Interviewer: The target is a Pseudomonas DUF4123 domain-containing protein: MQSDRLTPRDWLTQQPLRKNEHLYVVVSAASDADALKTLHMTEPDAGFIPLWGGTPYDTWQPVMPYLSELKPRSAFLTWVAETDAEDWGWLAVSTHPPQVVFEHLRSLTQVKMPDGAEVFFRFWDGRHIYPILSELGAEASDVVPVFDRYLINGRALTTGQGVVGDPMPFPWWSVPDALIKKLAGDDPNTVID

The starting nanobody, numbered sequentially, is: QVQLVESGGGLVQAGGSLRLSCAASRRLNDNFEVAWFRQAPGKEREFVAKIAMSDGATTYGDSVKGRFTISRDKGKNTVYLQMDSLKPEDTAVYYCAAGLYILSSPGGEAPLYWGQGTQVTVSS

The predicted pose of the binder on its target:
Amino acid sequence: MQSDRLTPRDWLTQQPLRKNEHLYVVVSAASDADALKTLHMTEPDAGFIPLWGGTPYDTWQPVMPYLSELKPRSAFLTWVAETDAEDWGWLAVSTHPPQVVFEHLRSLTQVKMPDGAEVFFRFWDGRHIYPILSELGAEASDVVPVFDRYLINGRALTTGQGVVGDPMPFPWWSVPDALIKKLAGDDPNTVID
Amino acid sequence: QVQLVESGGGLVQAGGSLRLSCAASRRLNDNFEVAWFRQAPGKEREFVAKIAMSDGATTYGDSVKGRFTISRDKGKNTVYLQMDSLKPEDTAVYYCAAGLYILSSPGGEAPLYWGQGTQVTVSS
């Protein structure tokens, strides 16, 4: 058995932050791994932006995702390298300031299914967001234009940033039926699994 | 496409037990969660329980918490609902449903697939 799990420090060594780049973490409050508590302990002075703040769901603190900016040498990155949890969140790099990143991620709180149903998009869960970003490929920057590259459960992914427009009320993204089928394993070419 | 088939329903006396099965036509990958819902005549459909196929994490409705247990088999093509301490109020058609974990509704699931349902009748 061979492990290709990339640590945050090795990832940042392979592609160091440019002067205009910021390192972000998206962290779930819902994970049993207590990533948010660990982030508070290792980064006591960091700001944590509740991603559902200002939405009808802002009282859902036990399950909502949070955004924070990290320094490249943050002690939290050691926890990321060592954790077995895969649902805690992920790391990403952006040239945009926290407010721009926050507003875009908040705009993805809900999305539309092909049948018109409005659903929560649990984008903070690395087990599930990685296949979506990977399948979208170059089109990932149409959905999440704010991030250039990600480290998700030891796997690096580069999507390139897209154009960040004015904040839109959710839901604005209609999930393609083809993506749903690939995630469900109905497509003969099931590259996502 | 996935087909879901419920079984194990029937008539049982209050205080009794039943085990429902939900068989999928193929293995459900780690992107799925499977849920049980129930609907009594003249009532809205009610969430009963769900299980994530990735790690087995479970959630229960308040009316069944402590009495019902949801589980899955190792092959990830069958989900079970063990129903203990049954009450006449549990009488309903029970539906199995499968949807994507990452895409869910705030008050319930947005399933991709539904079973046809199995009747559970609890006599007093």
């Amino acid at each position: 058995m061979q492990s290709d799990r990339l640590t945050p420090r090795d990832w940042l060594t392979q592609q160091p932050l440019r002067k205009n780049e910021h390192l972000y973490v998206v962290v779930s409050a819902a994970s049993d791994a207590d990533a948010l508590k660990t982030l508070h302990m290792t980064e006591p002075d960091a700001g944590f932006i509740p991603l559902w703040g200002g939405t009808p769901y802002d009282t859902w603190q036990p399950v909502m995702p949070y955004l924070s900016e990290l320094k490249p040498r943050s002690a939290f990155l050691t926890w990321v390298a060592e954790t077995d949890a895969e649902d805690w969140g992920w790391l990403a790099v952006s040239t945009h300031p926290p407010q721009v990143v926050f507003e875009h991620l908040r705009s993805l709180t809900q999305v539309k299914m092909p049948d018109g149903a409005e659903v929560f998009f649990r984008f903070w869960d690395g087990r599930h967001i990685y296949p979506i970003l990977s399948e979208l490929g170059a089109e990932a920057s149409d959905v999440v234009p704010v991030f250039d590259r990600y480290l998700i459960n030891g796997r690096a992914l580069t999507t390139g940033q897209g154009v960040v427009g004015d904040p839109m009320p959710f839901p604005w993204w209609s999930v393609p039926d083809a993506l749903i089928k690939k995630l469900a394993g109905d497509d003969p070419n099931t590259v996502i699994d | 496409q996935v087909q879901l088939v419920e079984s194990g329903g029937g008539l049982v006396q209050a205080g009794g037990s039943l085990r429902l099965s939900c068989a999928a036509s193929r293995r459900l990958n780690d992107n799925f969660e499977v849920a049980w819902f129930r609907q009594a005549p003249g009532k809205e459909r009610e969430f009963v329980a769900k299980i994530a196929m990735s790690d087995g994490a479970t959630t229960y409705g308040d009316s069944v918490k402590g009495r019902f247990t949801i589980s899955r088999d190792k092959g990830k093509n069958t989900v079970y609902l063990q129903m203990d301490s049954l009450k006449p109020e549990d009488t309903a058609v029970y539906y199995c449903a499968a949807g994507l974990y990452i895409l869910s509704s705030p008050g319930g699931e947005a399933p991709l697939y539904w079973g046809q349902g199995t009747q559970v009748t609890v006599s007093s």

Designer: Every structure and binding outcome here is a computational prediction, not a measurement.

Interviewer: In the binder's CDR3, Tyr101 contacts target Arg122, Asp125 and His128, while Ser105 grazes the surface. Do Tyr101→Phe and Ser105→Gly undermine the starting design?

Designer: Yes, predicted binding falls sharply. The pose shifts: Phe101 meets target Met113, Phe121 and Ile132, Gly105 has no stable contact, and binder Ile102 loses its backbone hydrogen bond. Without its hydroxyl, the ring may prefer greasier surroundings.

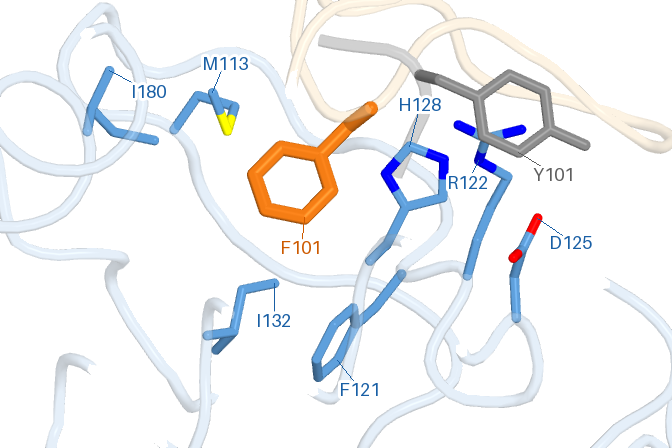
Tyr101→Phe (old side chain gray, new orange) with target Met113, Phe121, Arg122 and His128 (blue). The close-ups each come from a single predicted structure, whose polar contacts are dashed; the text follows the consensus of the predictions, so the two can differ.

Interviewer: CDR1's Asn29 hydrogen-bonds to target Leu183's backbone, and CDR3's Ser104 to target Phe120 and Arg122. Should Asn29→Ile with Ser104→Val enhance or reduce affinity?

Designer: It is expected to reduce it greatly. No reliable pose emerges, possibly because neither new side chain can hydrogen-bond.

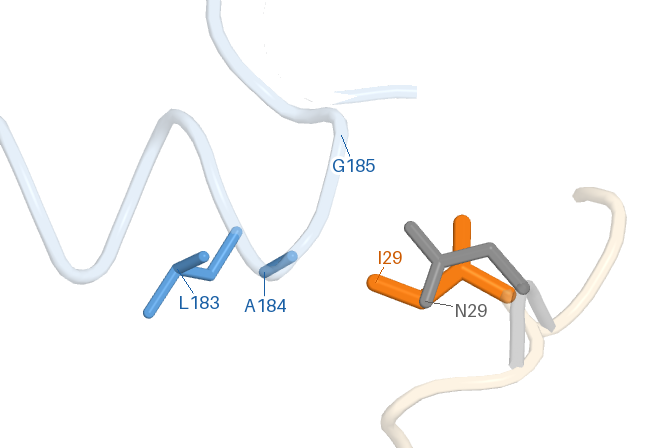
Asn29→Ile, overlaid on the earlier pose, near target Leu183 and Ala184.

Interviewer: CDR3's Leu103 rests against target Met113, Val119, Phe121 and Val175. How does a mutant with Leu103→Ser and the peripheral Ser105→Arg bind?

Designer: Far more weakly, by prediction, with no dependable pose. Serine is probably too small and polar for that hydrophobic pocket.

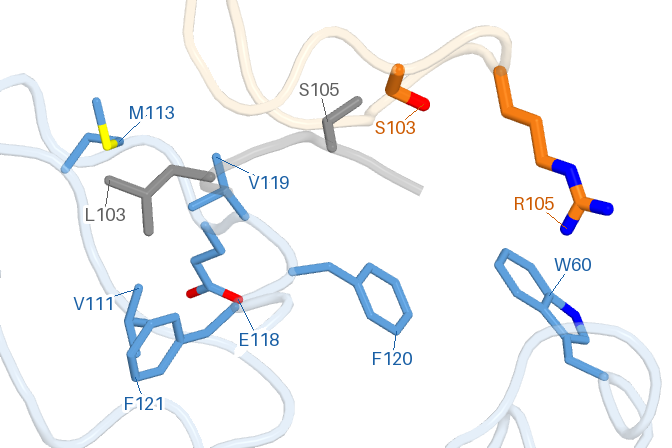
Leu103→Ser and Ser105→Arg, overlaid on the earlier pose, near target Met113, Val119 and Phe121.

Interviewer: Do Leu103→Phe, in that pocket, and Ser104→Phe, beside target Phe120 and Arg122, improve binding?

Designer: Yes, predicted binding rises, and this becomes the running best. Phe103 additionally reaches target Val111 and Ile180. Phe104 keeps the backbone bond and lies against Phe120 and Arg122. Fuller packing probably helps, though neither replacement is isolated.

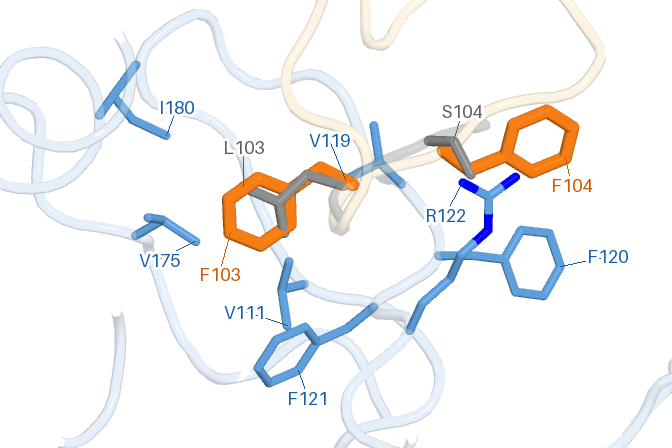
Leu103→Phe and Ser104→Phe with target Val111, Phe120, Arg122 and Ile180.

Interviewer: In CDR3, Leu100 touches target Ile180 and Leu183, and Tyr113 brushes target Ala184 and Asp186. Is Leu100→Ile with Tyr113→Asn enhancing, neutral or detrimental?

Designer: Detrimental, as modelled. Ile100 trades Ile180 for Ala184, and Asn113 loses touch. Isoleucine's earlier branch may fit this target helix less well.

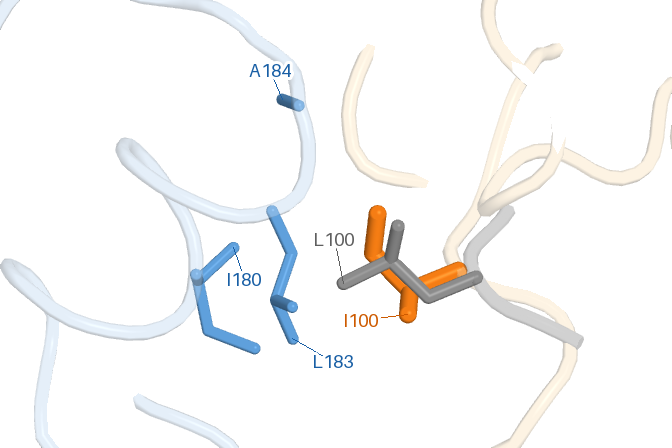
Leu100→Ile with target Ile180, Leu183 and Ala184.

Interviewer: CDR2's Asp55 forms a salt bridge with target Arg127 but sits near target Asp87; CDR3's Ala110 touches target Val119. Do Asp55→Arg and Ala110→Val undermine the running best?

Designer: No, predicted binding keeps pace, though neither is kept. Arg55 leans on Arg127 despite their like charges, and Val110 retains Val119. Added packing may offset lost salt bridges.

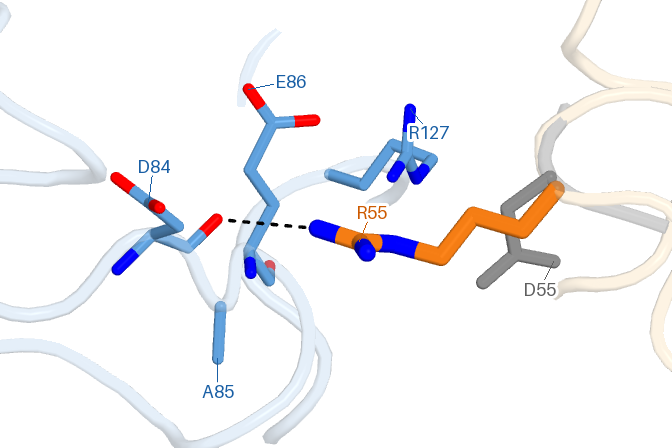
Asp55→Arg with target Glu86 and Arg127.

Interviewer: Binder Leu100 meets the helix, and Phe103 fills the pocket. Should Leu100→Met with Phe103→Val raise or lower affinity?

Designer: A steep drop is expected. The pose is uncertain, but valine plausibly underfills the pocket.

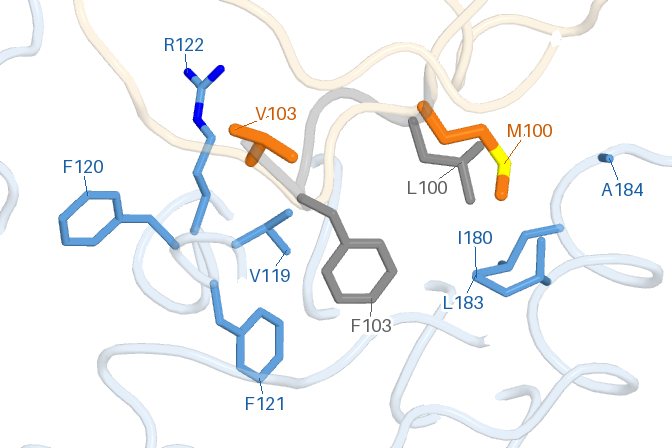
Leu100→Met and Phe103→Val with target Phe121, Ile180 and Leu183.

Interviewer: CDR2's Ser54 hydrogen-bonds to target Arg127, and binder Tyr113 skims the surface. Describe binding with Ser54→Trp and Tyr113→Lys.

Designer: It is predicted to roughly match the running best, which stays. Trp54 contacts target Asp87, Arg127 and His128, perhaps compensating as binder Asp55 loses its salt bridge. Lys113 finds no lasting partner.

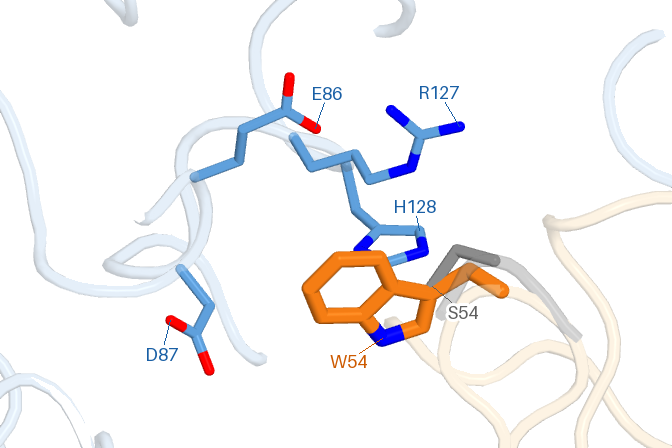
Ser54→Trp with target Asp87, Arg127 and His128.

Interviewer: CDR1's Asp30 grazes target His128; CDR3's Ile102 nestles among target Phe121, Arg122, His128, Ile129 and Ile132. Do Asp30→Thr and Ile102→Trp help?

Designer: No, computed binding is much worse. Thr30 makes no steady contact. Trp102 keeps the backbone bond to Arg122 but exchanges Phe121 and Ile129 for target Pro131 and Leu183, suggesting it is too bulky for isoleucine's niche.

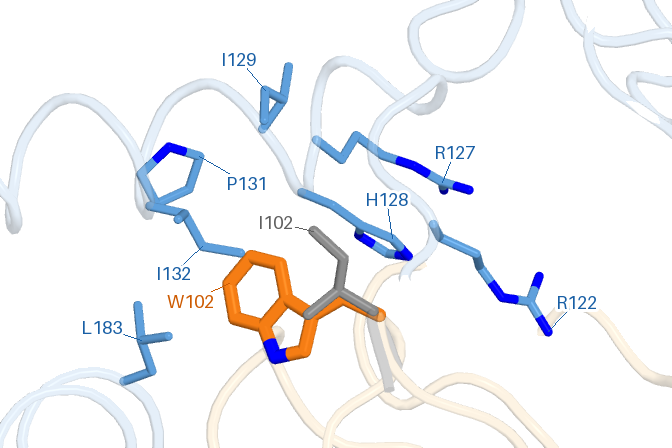
Ile102→Trp with target His128, Ile129, Pro131 and Leu183.

Interviewer: CDR1's Arg26 bonds to target Ala184's backbone and pairs with target Asp186; binder Ser54 bonds to target Arg127. How would you classify Arg26→Val with Ser54→Gln?

Designer: Detrimental to predicted affinity. Gln54 touches Arg127 and hydrogen-bonds to target His128, but Val26 loses both of arginine's interactions, the likelier cost.

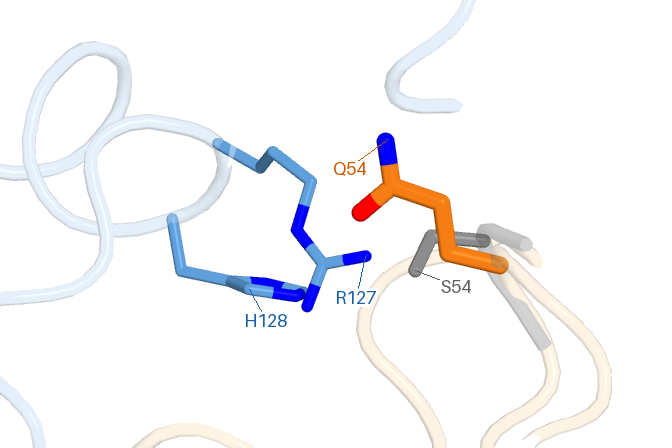
Ser54→Gln with target Arg127 and His128.

Interviewer: CDR1's Asn31 hydrogen-bonds to the backbone of target Leu183, a residue binder Leu100 also touches. Do Asn31→Phe and Leu100→Glu undermine binding?

Designer: Yes, severely in the prediction, which yields no trustworthy pose. Removing a hydrogen bond and putting charge against a hydrophobic helix could both hurt.

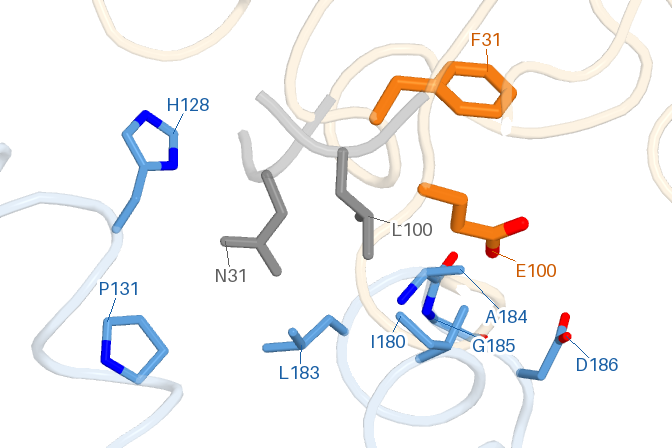
Asn31→Phe and Leu100→Glu, overlaid on the earlier pose, near target Ile180 and Leu183.

Interviewer: Binder Asn31 holds that backbone, while Phe104 covers target Phe120 and Arg122. Should Asn31→Arg with Phe104→Leu enhance or reduce affinity?

Designer: A large reduction is expected. Arg31 keeps the hydrogen bond, and Leu104 keeps its backbone bond but stops packing against Phe120. Lost aromatic contact may matter, though it hardly explains so large a drop.

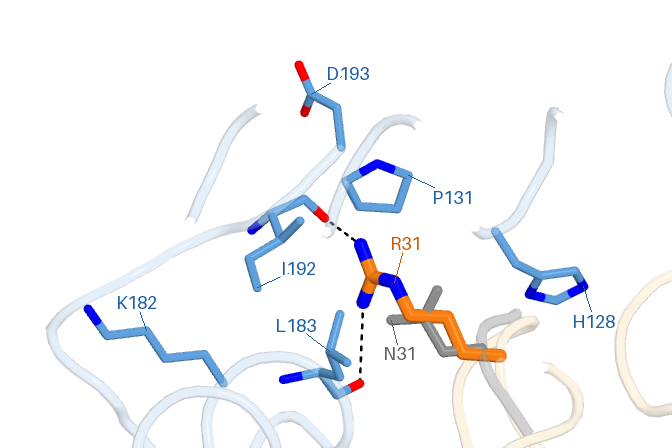
Asn31→Arg with target His128, Pro131 and Leu183.

Interviewer: Binder Asp30 skims target His128, and Ile102 occupies its niche. How does the mutant with Asp30→Gln and Ile102→Tyr compare?

Designer: Modelled binding is far weaker. Gln30 still skims His128, while Tyr102 loses target Phe121 and Ile129, as tryptophan does. Large rings apparently fit poorly here.

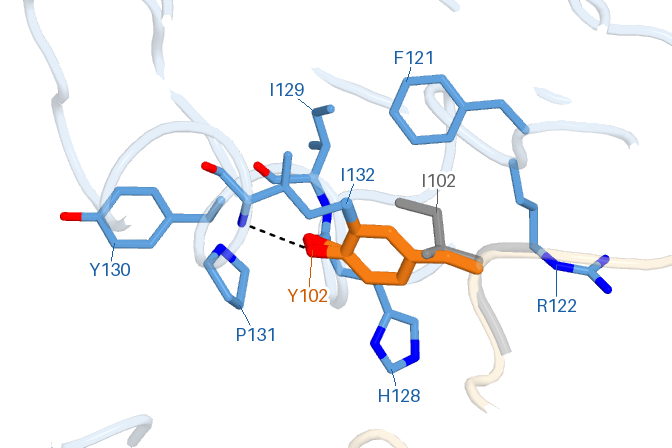
Ile102→Tyr with target Phe121, His128, Ile129 and Ile132.

Interviewer: Binder Ala110 touches target Val119, and Tyr113 brushes target Ala184 and Asp186. Do Ala110→Phe and Tyr113→Ser improve binding?

Designer: No, it is predicted to worsen. Neither new residue holds a contact, so these small peripheral interactions may count.

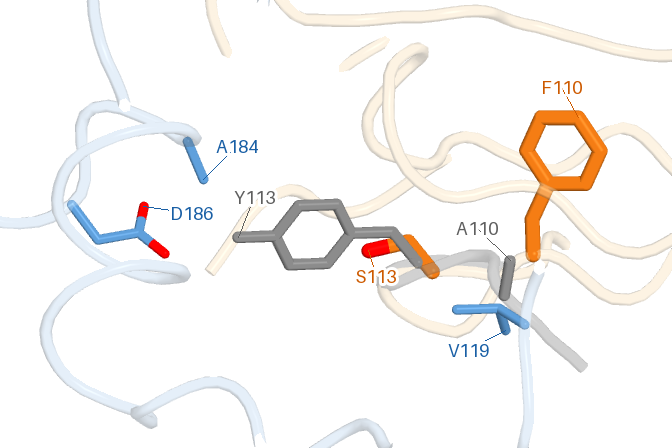
Ala110→Phe and Tyr113→Ser with target Val119, Ala184 and Asp186.

Interviewer: Binder Phe103 sits in the pocket, and Ser105 grazes target Val119. Classify Phe103→Tyr with Ser105→Arg.

Designer: Strongly detrimental, as computed. Tyr103 keeps the same neighbours and Arg105 makes only glancing contact, while binder Ile102 loses target Ile129. Burying a hydroxyl may be costly, but the arginine could also be responsible.

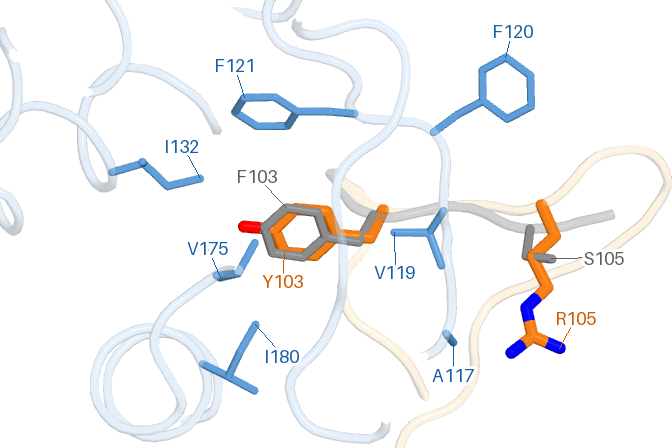
Phe103→Tyr and Ser105→Arg with target Val119, Phe121 and Val175.

Interviewer: Do Leu100→Arg, at the helix contact, and Phe103→Val, in the pocket, undermine the running best?

Designer: Yes, predicted binding falls steeply, with no convincing pose. Both hydrophobic anchors are probably compromised.

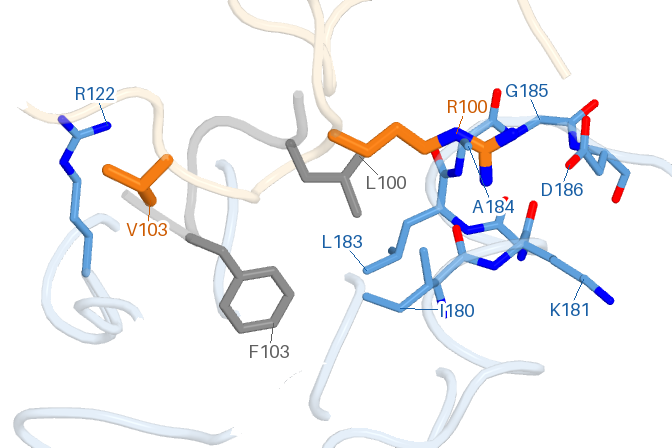
Leu100→Arg and Phe103→Val, overlaid on the earlier pose, near target Ile180 and Leu183.

Interviewer: Binder Asn31 bonds to target Leu183, and Phe103 has nonpolar neighbours. Should Asn31→Asp with Phe103→Glu raise or lower affinity?

Designer: It is expected to lower it greatly, and the pose is unresolved. Aspartate cannot donate a hydrogen bond to a backbone carbonyl, and glutamate would presumably resist burial.

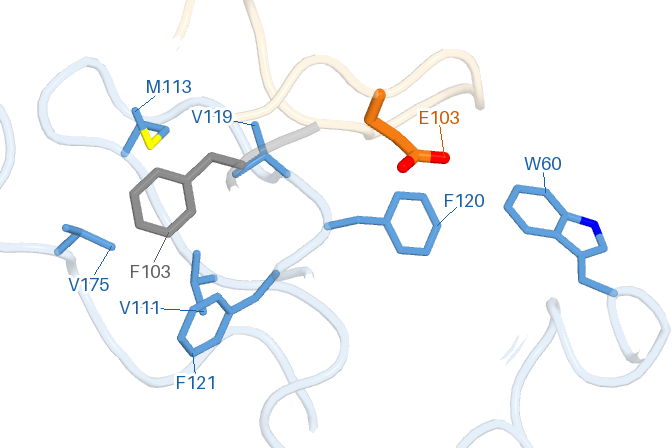
Phe103→Glu, overlaid on the earlier pose, near target Val111, Met113 and Phe121.

Interviewer: CDR2's Ala52 has no stable target contact, and CDR3's Glu109 grazes target Ala117 and Val119. Describe binding with Ala52→Arg and Glu109→Lys.

Designer: It is predicted to be tighter, so both are kept. Arg52 forms a salt bridge with target Asp87, despite target Arg127 nearby, while Lys109 still only grazes. The bridge is a plausible cause, though the two replacements are not separated.

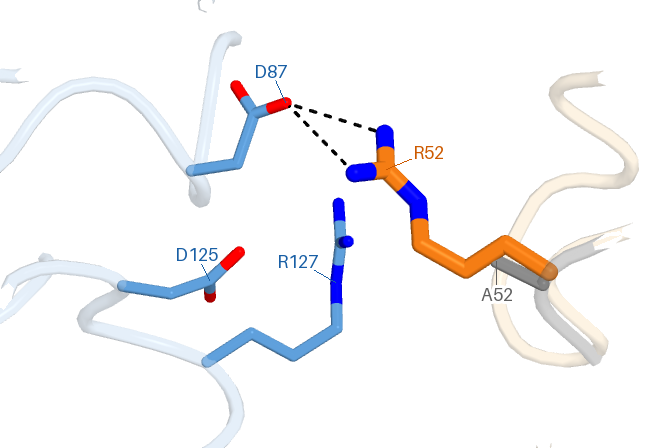
Ala52→Arg with target Asp87, Asp125 and Arg127.

Interviewer: Which design is best overall?

Designer: The one carrying Ala52→Arg, Leu103→Phe, Ser104→Phe and Glu109→Lys, predicted to bind far better than the start, with a confidently modelled interface: QVQLVESGGGLVQAGGSLRLSCAASRRLNDNFEVAWFRQAPGKEREFVAKIRMSDGATTYGDSVKGRFTISRDKGKNTVYLQMDSLKPEDTAVYYCAAGLYIFFSPGGKAPLYWGQGTQVTVSS

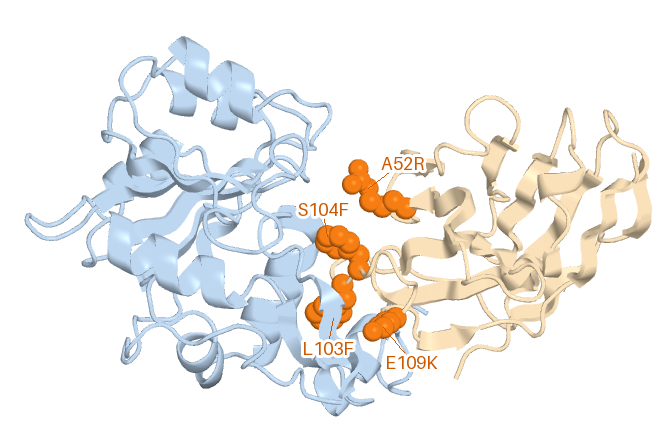
The final complex, with the target pale blue, the binder pale orange and the changed side chains as orange spheres.

Interviewer: What does this target want from a binder?

Designer: The predictions favor a closely fitted, largely hydrophobic CDR3: Leu100 against the helix, Tyr101 beside target Arg122 and His128, a compact Ile102, Phe103 filling the pocket, and Phe104 over target Phe120. Backbone hydrogen bonds from binder positions 102 and 104 secure the loop.

Around that core, they favor polar partners: binder Arg26 and Arg52 for target Asp186 and Asp87 respectively, and binder Asn29 and Asn31 for target Leu183's backbone. Binder positions 54 and 55 appear more tolerant.

They disfavor charge at binder position 100, losing the hydroxyl at 101, large rings at 102, and small or polar side chains at 103. Because every mutant pairs two replacements, each of these preferences remains an inference.